# Fitting a nanobody to a charged, greasy face of a schistosome SCP domain

The target is an SCP domain-containing protein from the blood fluke *Schistosoma japonicum*, possibly one domain of a longer chain. The binder is a nanobody, a single antibody domain that reads its target mainly through three loops, CDR1, CDR2 and CDR3. Both chains are numbered sequentially.

Target sequence: MSKLQWSYQLAKLAENWTIHCIPKTSGLKFRNSSKWTYVGQNVAVVSKIRDAPAVWFNQHRNYNYTKNVCAAQKICADYKQLAYASTTHIGCAYKFCEKLNGTGKILVVCNYGPGYVI

Starting nanobody: QVQLQESGGGLVQAGGSLRLSCAVSGSFSSIVEMDWYRQAPGKQRELVASLIIFFPPRYADSVKGRFTITRDNAKNTVYLQMNSLKPEDTAVYYCHAYKAAFDGDEEAADYWGQGTQVTVSS

Computed backbone of the complex, before any changes:
């Protein structure tokens, strides 16, 4: 796994997305950067910030390594972003979102440069 | 299982520096948070520095600009560099780790070291 450098630009973009308290990946317009053609993003809703990496990594269980495909109706994108060896930079933010449904109320957003592309 | 062993404490003059080390044995790669706490006599244990994976370090206001937490994955070690030490930094310093529940079968758990004494003389 490559060592990631912190990017204040990517973190600011992540922060700007967190303020909406939307538990979904942003549209690409919200992740523009002059530095990278594509900025990847992982989003999680957790009770504690420290749990977000496991939420994203554990999607590996949905991934069929032999066929290099994600199981039907499952999500693998966050895991694939974590595993993407070409990513060099990361920037993250979080926000407590009182009105989110589910077990956690902290929205964690991480942006990656360059992001994972198929 | 994770075990933590602190070292590098001792007696130092005000204005001096120390580097604490926390050697981690066991499943270092599953640790997503490493912290330093301290406890002075008669006081409650307080968070000094925190390093959560994917985020920059965070510090107590009383140590900002003087202390630096770093993680060395090659050595399975976390450091606390303490500069410009003051008598009020005198305490037992504890390393803390949080192991996340990766791969579904392991439970998340907290681990603590035994502590190392730091004494800052005026």
């Amino acid at each position: 796994m490559s060592k990631l450098q912190w990017s204040y630009q990517l973190a600011k973009l992540a922060e700007n997305w967190t303020i909406h308290c939307i538990p979904k990946t942003s549209g690409l317009k919200f992740r523009n950067s002059s530095k990278w053609t594509y900025v990847g993003q992982n989003v999680a809703v957790v009770s504690k910030i420290r749990d977000a990496p496991a939420v994203w990594f554990n999607q590996h269980r949905n991934y069929n390594y032999t066929k290099n495909v994600c199981a039907a109706q499952k999500i693998c994108a966050d895991y694939k972003q974590l595993a993407y060896a070409s990513t060099t930079h990361i920037g993250c933010a979080y926000k407590f979102c009182e009105k989110l449904n589910g077990t956690g109320k902290i929205l964690v957003v991480c942006n990656y440069g360059p992001g994972y592309v198929i | 299982q994770v075990q933590l062993q602190e070292s590098g404490g001792g007696l130092v003059q005000a204005g001096g520096s120390l580097r604490l080390s926390c050697a981690v044995s066991g499943s270092f790669s599953s640790i997503v948070e490493m912290d330093w706490y301290r406890q002075a006599p008669g006081k409650q244990r307080e968070l000094v520095a925190s390093l959560i994976i994917f985020f920059p370090p965070r510090y107590a206001d009383s140590v900002k600009g003087r202390f630096t937490i770093t993680r060395d994955n090659a050595k399975n070690t976390v450091y606390l560099q303490m500069n410009s030490l003051k008598p009020e930094d005198t305490a037992v310093y504890y390393c803390h780790a949080y192991k996340a529940a990766f791969d579904g079968d392991e439970e998340a758990a907290d681990y603590w070291g035994q502590g190392t004494q730091v004494t800052v003389s005026s």

The site poses a mixed chemical problem. Target R50 carries a positive charge in the middle of the interface, with K48 nearby and D51 alongside. Next to this polar patch lie greasy surfaces: I49, C92, A93, Y94 and V108 in one area, P53, W56, L82 and I90 in another. A binder has to satisfy the charge without giving up the hydrophobic contact.

The starting nanobody divides the work. Its E33 (CDR1) and D110 (CDR3) form salt bridges with R50, while F54 and F55 (CDR2) cover the greasy surfaces. Binder F102 and D103 reach toward A54, F57, N58 and H60. Every structure here is modeled and every effect on binding is computed from such models; none has been tested in the laboratory.

## CDR1 and CDR3 around R50 and D51

The first candidate combines two mutations, M to A at position 34 (CDR1) and Y to G at position 98 (CDR3). It is predicted to bind more tightly and becomes the working design. Y98 had rested against target R50 and hydrogen-bonded to D51; G98 gives up nearly all of that. Position 34 has no steady target contact in either version. With the bulky ring gone, E33 also lies against R50, D110 adds a salt bridge to K48, and the backbone of A109 bonds to R50. Perhaps the smaller residues let the acids settle better, though the pair cannot be separated.

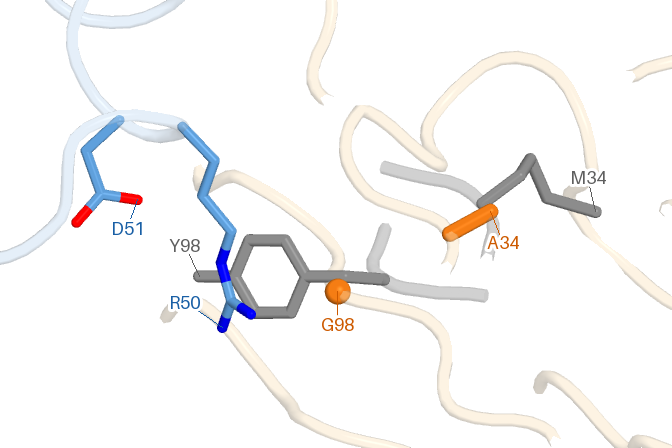
Y to G at position 98 and M to A at position 34, near target R50 and D51; old side chains are gray, new ones orange and target residues blue. Each close-up shows one of several predicted models, with close polar atoms joined by dashes; the text follows the consensus of the predictions, so the two can differ.

## The CDR3 loop and the tip of CDR2

The next candidate changes CDR3 at four places: K to S at position 99, F to A at 102, G to S at 104 and D to E at 110. The set is predicted to be severely damaging, so the working design stays. F102 had covered target A54 and F57, and A102 loses that aromatic contact. The backbone bonds from A101 and D103 to N58 also vanish. E110 keeps the salt bridges to K48 and R50, so lost charge pairing is not the explanation. Missing bulk at position 102 may contribute, but no single mutation can be blamed.

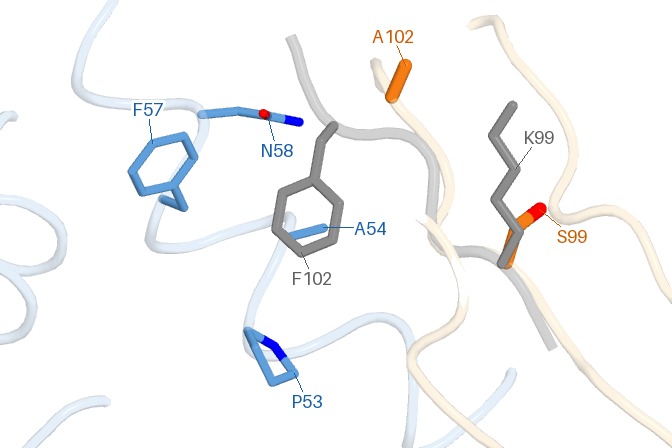
F to A at position 102 and K to S at position 99, with target P53, A54, F57 and N58.

Here F becomes L at position 54 (CDR2), together with G to S at position 104. The pair is predicted to be tolerated, with binding about unchanged, and is not carried forward. F54 spans P53, W56, L82 and I90; L54 keeps only P53 and I90. Leucine is still greasy, which may be enough here, while F102 gains contact with P53.

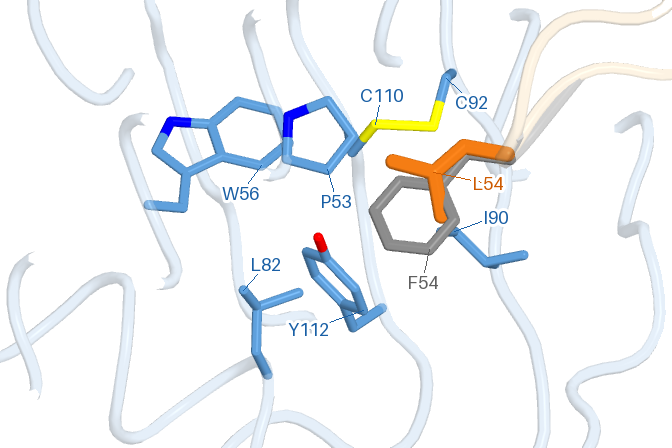
F to L at position 54, with target P53, W56, L82, I90, C92, C110 and Y112.

## The acids facing R50

A single mutation follows, E to D at position 33 (CDR1). The candidate is predicted to bind much more weakly, and E33 stays. D33 has the same charge and still forms the salt bridge to R50, but its side chain is shorter, and the backbone bond from A109 to R50 is lost. The shorter reach may disturb the fit around R50; the listed contacts alone do not account for so large a drop.

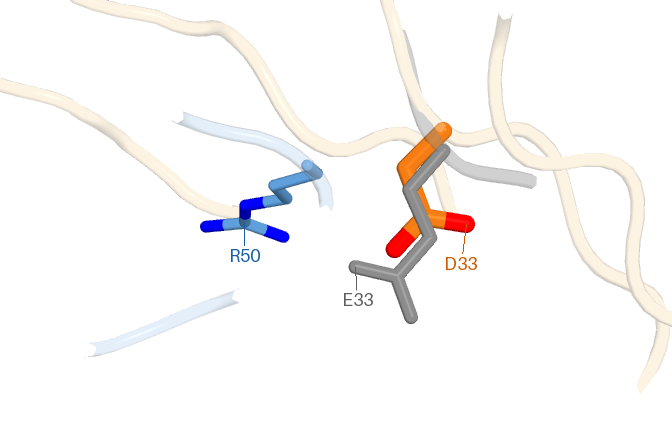
E to D at position 33, with target R50.

The next candidate carries I to R at position 53, A to Y at 101, A to M at 109 and D to S at 110. It is predicted to bind far more weakly and is set aside. S110 has no charge, and both salt bridges, to K48 and R50, disappear. R53 only grazes P53, which I53 had covered, and D103 loses its bonds to N58 and H60. Losing a negative charge opposite two positive residues is a likely contributor, but four mutations arrive together.

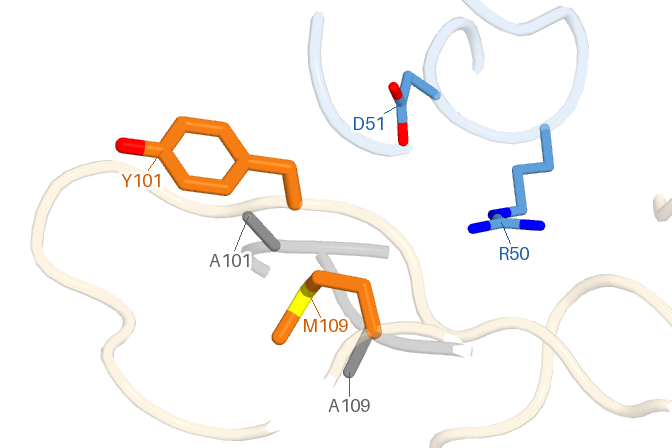
A to Y at position 101 and A to M at position 109, with target R50 and D51.

## Position 98 and its neighbors

This candidate returns Y to position 98 in place of G and changes A to G at position 101. It is predicted to bind more weakly, so G98 and A101 remain. Y98 recovers its contact with R50 and its hydrogen bond to D51, yet D110 loses K48 and the A109 backbone loses R50. G101 keeps the backbone bond to N58. The bulky ring may cost more than its own contacts return.

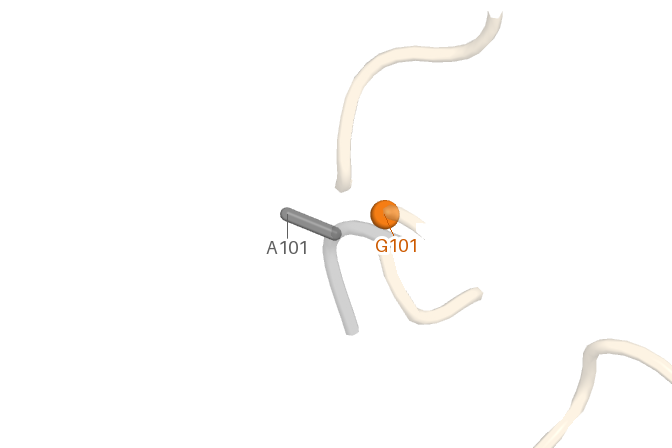
A to G at position 101, where no target residue is close enough to be drawn.

Four mutations come next: A to L at position 34, R to Y at 58, G to Y at 98 and A to G at 101. The combination is predicted to be severely damaging, and the working design is unchanged. The model finds no trustworthy placement on the target, so there are no contacts to interpret. Added bulk at positions 34 and 98 is a plausible burden, but the cause stays unassigned.

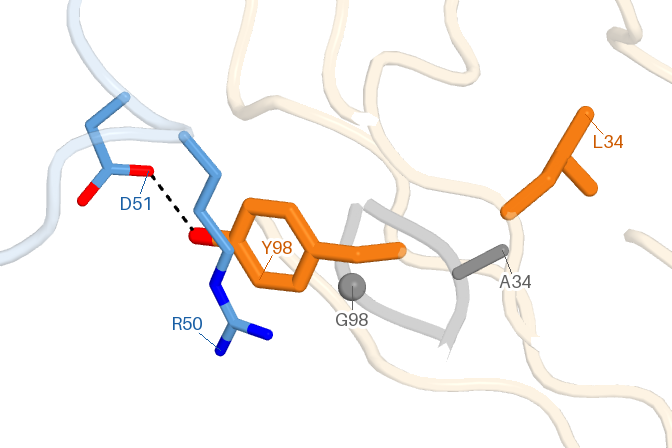
G to Y at position 98 and A to L at position 34, with target R50 and D51.

In this candidate I becomes Y at position 53, F becomes L at 55, R becomes V at 58 and D becomes T at 103. Predicted binding falls sharply, and none of the four is kept. F55 had filled the area formed by I49, C92, A93, Y94 and V108; L55 touches only W6 and Y94. F54 shifts into part of the vacated space and gives up W56, L82 and I90. Leucine lacks the aromatic ring, which may leave this area poorly filled, although the other mutations could share the blame.

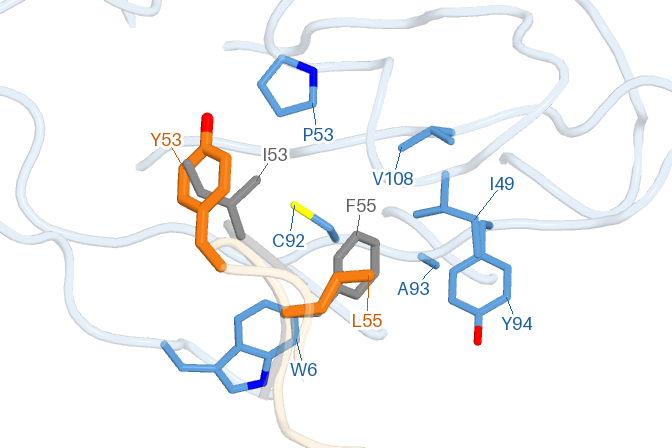
F to L at position 55 and I to Y at position 53, with target W6, I49, P53, C92, A93, Y94 and V108.

Now R changes to Y at position 58 and G to F at position 98. The pair is predicted to be damaging, and the working design keeps R58 and G98. F98 lies against R50, but D110 again loses K48 and the A109 backbone again loses R50. As with tyrosine, an aromatic side chain at 98 may crowd the polar contacts, though the mutation at 58 is not separated from it.

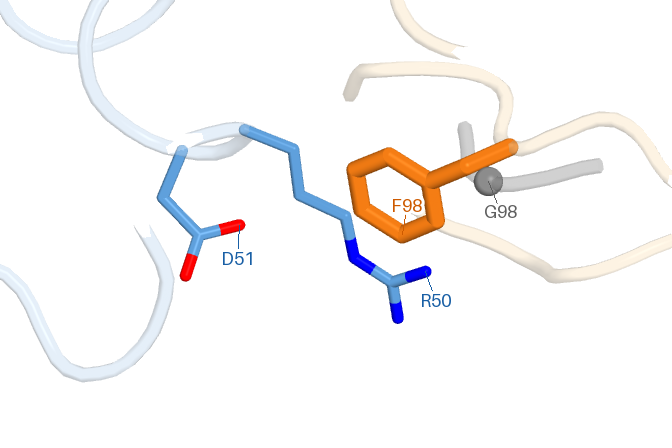
G to F at position 98, with target R50 and D51.

## The greasy area under CDR2

A lone mutation tests F to E at position 55. The candidate is predicted to bind far more weakly, and F55 is retained. No dependable bound arrangement emerges. In the working design F55 sits among I49, C92, A93, Y94 and V108, and a charged side chain is poorly suited to such greasy surroundings; that is the likely reason.

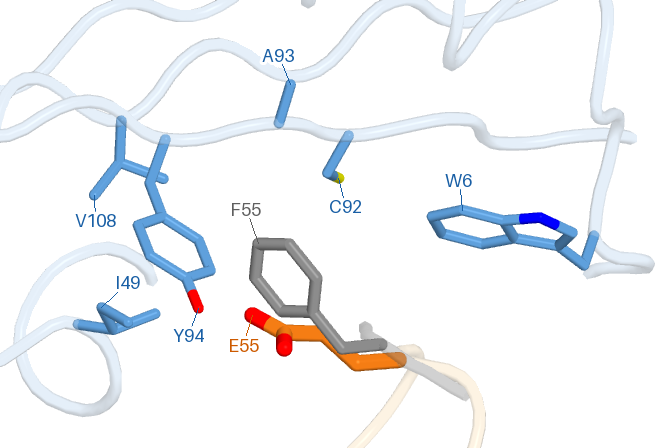
F to E at position 55, laid onto the earlier design's pose, with target W6, I49, C92, A93, Y94 and V108.

Four positions change in the next candidate: V to T at 32, P to L at 56, R to Q at 58 and A to F at 100. The set is predicted to be strongly damaging and goes no further. Before the change, V32 rests against R50 and P56 against W6. Afterward the model offers no reliable placement, so the drop cannot be traced to any one of them.

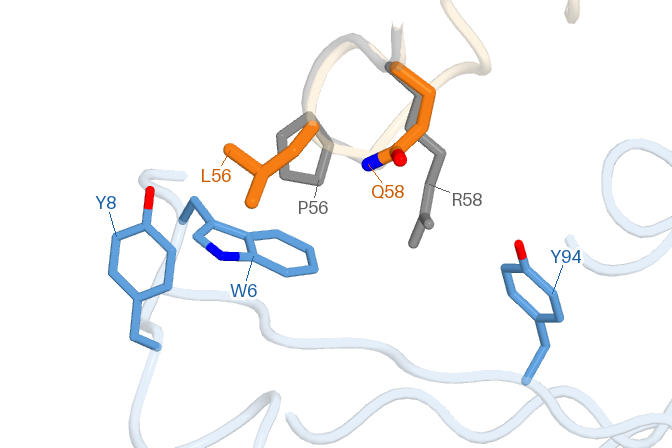
P to L at position 56 and R to Q at position 58, laid onto the earlier design's pose, with target W6, Y8 and Y94.

The following candidate pairs P to A at position 56 with D to L at position 103. Predicted binding is much weaker, and both original residues stay. A56 loses the contact with W6, and L103 keeps a backbone bond to N58 but not the bonds to H60 and R61. Less surface at 56 and less polarity at 103 could each matter; the pair does not say which.

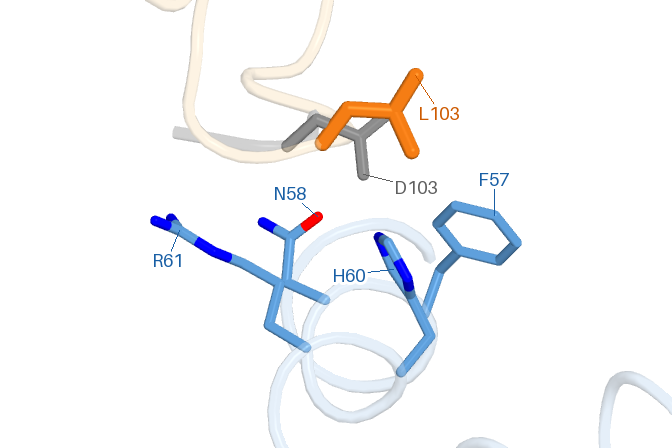
D to L at position 103, with target F57, N58, H60 and R61.

## The CDR1 edge beside P53 and A54

At position 32, V becomes F, with nothing else altered. This single mutation is predicted to be advantageous, and F32 joins the working design. V32 touched only R50; F32 also covers P53 and A54. D103 now forms a salt bridge with R61, while its bond to H60 is lost. The larger aromatic surface probably helps by covering more of the target.

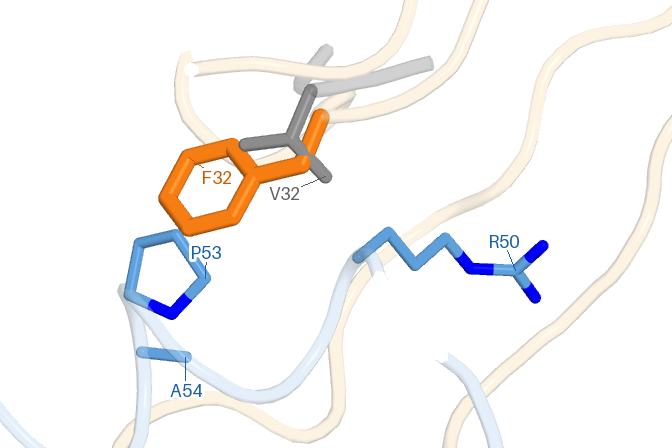
V to F at position 32, with target R50, P53 and A54.

G to S at position 104 is now tried alone. The mutation is predicted to be tolerated, with no real change in binding, and G104 is kept. Neither residue has a substantial side-chain contact; S104 merely comes near R61. A small polar group at this spot seems to matter little.

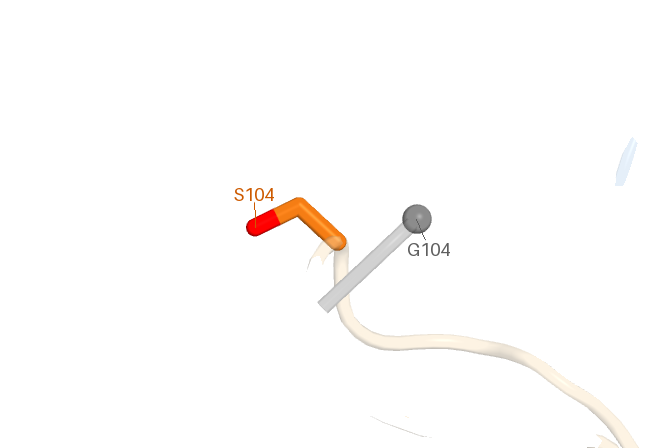
G to S at position 104, where no target residue is close enough to be drawn.

The next candidate joins I to L at position 52 with A to H at position 100. It is predicted to bind far more weakly, leaving the working design as it was. L52 keeps the contacts of I52 with I49 and R50, and H100 gains A54. D103 no longer lies against R61, but these contacts do not explain a loss this large.

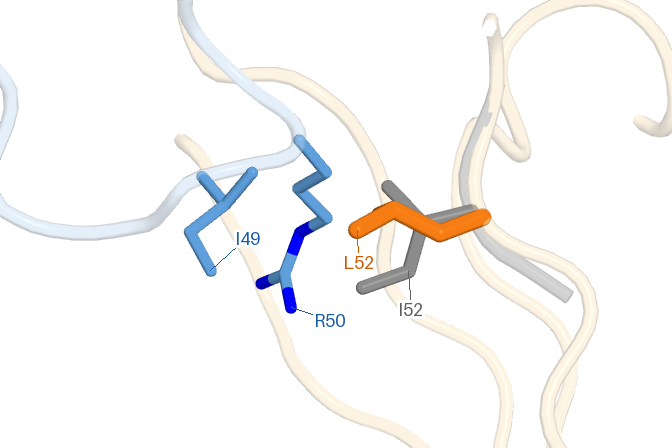
I to L at position 52, with target I49 and R50.

Here the mutations are F to Q at position 32, E to D at 33, I to H at 53 and A to G at 101. Together they are predicted to be severely damaging, and all are dropped. Q32 loses P53 and A54, H53 loses P53, and F54 lets go of W56 and L82. D33 still pairs with R50. Replacing greasy side chains with polar ones may weaken this edge, but the shares cannot be divided.

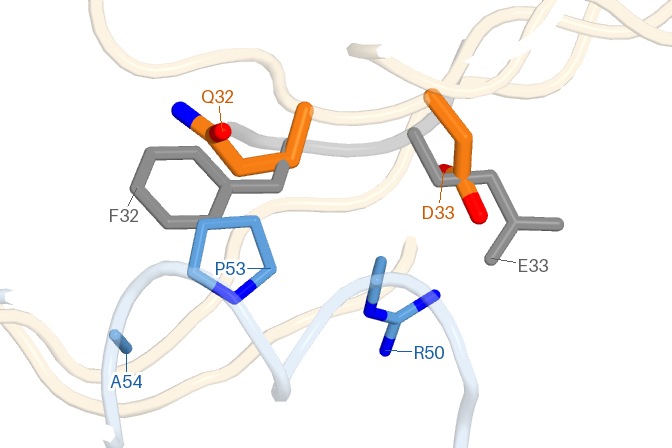
F to Q at position 32 and E to D at position 33, with target R50, P53 and A54.

## CDR2 and CDR3 together

This candidate combines I to V at position 53, R to K at 58, A to G at 101 and D to L at 103. It is predicted to bind more tightly, and all four mutations enter the working design. V53 still covers P53, K58 keeps the hydrogen bond to Y94, and the backbone of G101 keeps its bond to D51. L103 trades the salt bridge with R61 for contact with A54, while F102 moves onto D51 and V55 and gains a backbone bond to N58. A greasy residue beside A54 may suit the rearranged loop, but the gain belongs to the group.

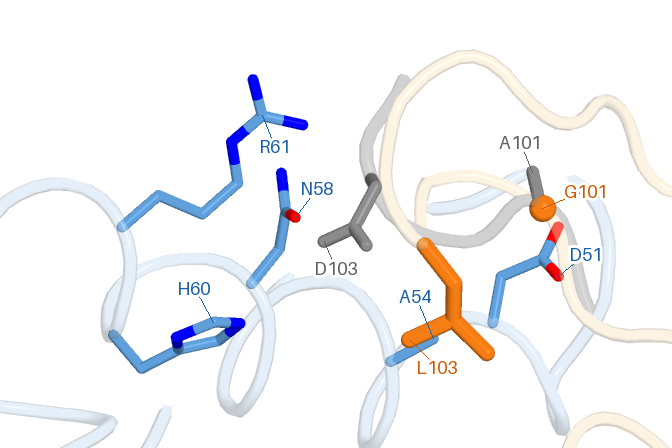
D to L at position 103 and A to G at position 101, with target D51, A54, N58, H60 and R61.

The last candidate makes one change, G to P at position 98. It is predicted to be severely damaging, and G98 remains. The model finds no dependable placement on the target. Proline is far more rigid than glycine, so it probably prevents the loop from taking the shape it needs.

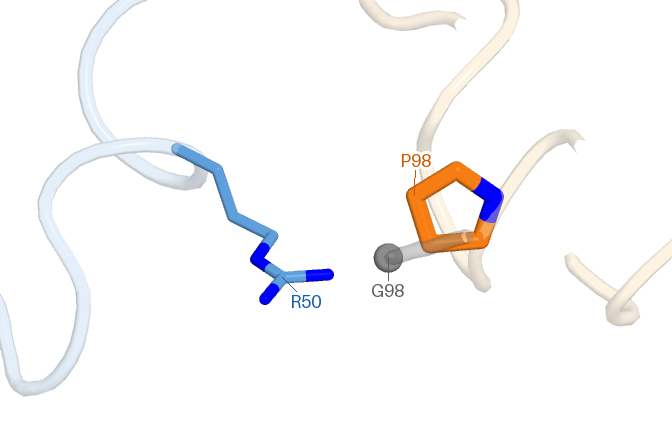
G to P at position 98, with target R50.

The best design is therefore the one carrying F32, A34, V53, K58, G98, G101 and L103. It is predicted to bind much more tightly than the starting nanobody, and its modeled interface is well defined.

Final nanobody: QVQLQESGGGLVQAGGSLRLSCAVSGSFSSIFEADWYRQAPGKQRELVASLIVFFPPKYADSVKGRFTITRDNAKNTVYLQMNSLKPEDTAVYYCHAGKAGFLGDEEAADYWGQGTQVTVSS

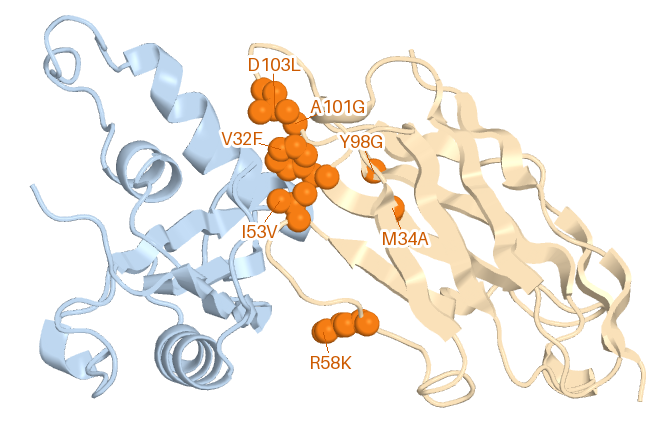
The whole final complex, with the target in pale blue, the binder in pale orange and the side chains that differ from the start as orange spheres.

## What this target wants from a binder

The predictions favor a negative charge facing target R50. Binder E33 is the clearest case: even aspartate, with the same charge, costs a great deal when tried alone. D110 is best kept as well, though its replacements by E and S were only tested among other mutations.

Under CDR2, the area formed by I49, C92, A93, Y94 and V108 calls for a large aromatic residue. F55 fills it; glutamate alone is strongly unfavorable, and leucine appears only in a poor combination. Position 54 is more forgiving, since leucine is tolerated there alongside S104. At position 53 a compact greasy residue, I or V, suits P53, while R, Y and H all occur in candidates that fare badly. P56, against W6, is worth keeping, with the caution that its replacements were never isolated.

At the CDR1 edge, F32 is favored for covering P53 and A54, and its benefit is shown by a single mutation. In CDR3, position 98 favors glycine: proline alone is severely damaging, and Y and F accompany weaker predicted binding. Position 104 accepts G or S. L103 works within the final combination but also appears in a poor one, so its value seems to depend on its partners.

The things to avoid are a charge in the greasy area around F55, a shortened acid at position 33, and bulk or rigidity at position 98. A new contact is not a gain in itself: aromatic residues at 98 touch R50 more, yet come with weaker predicted binding.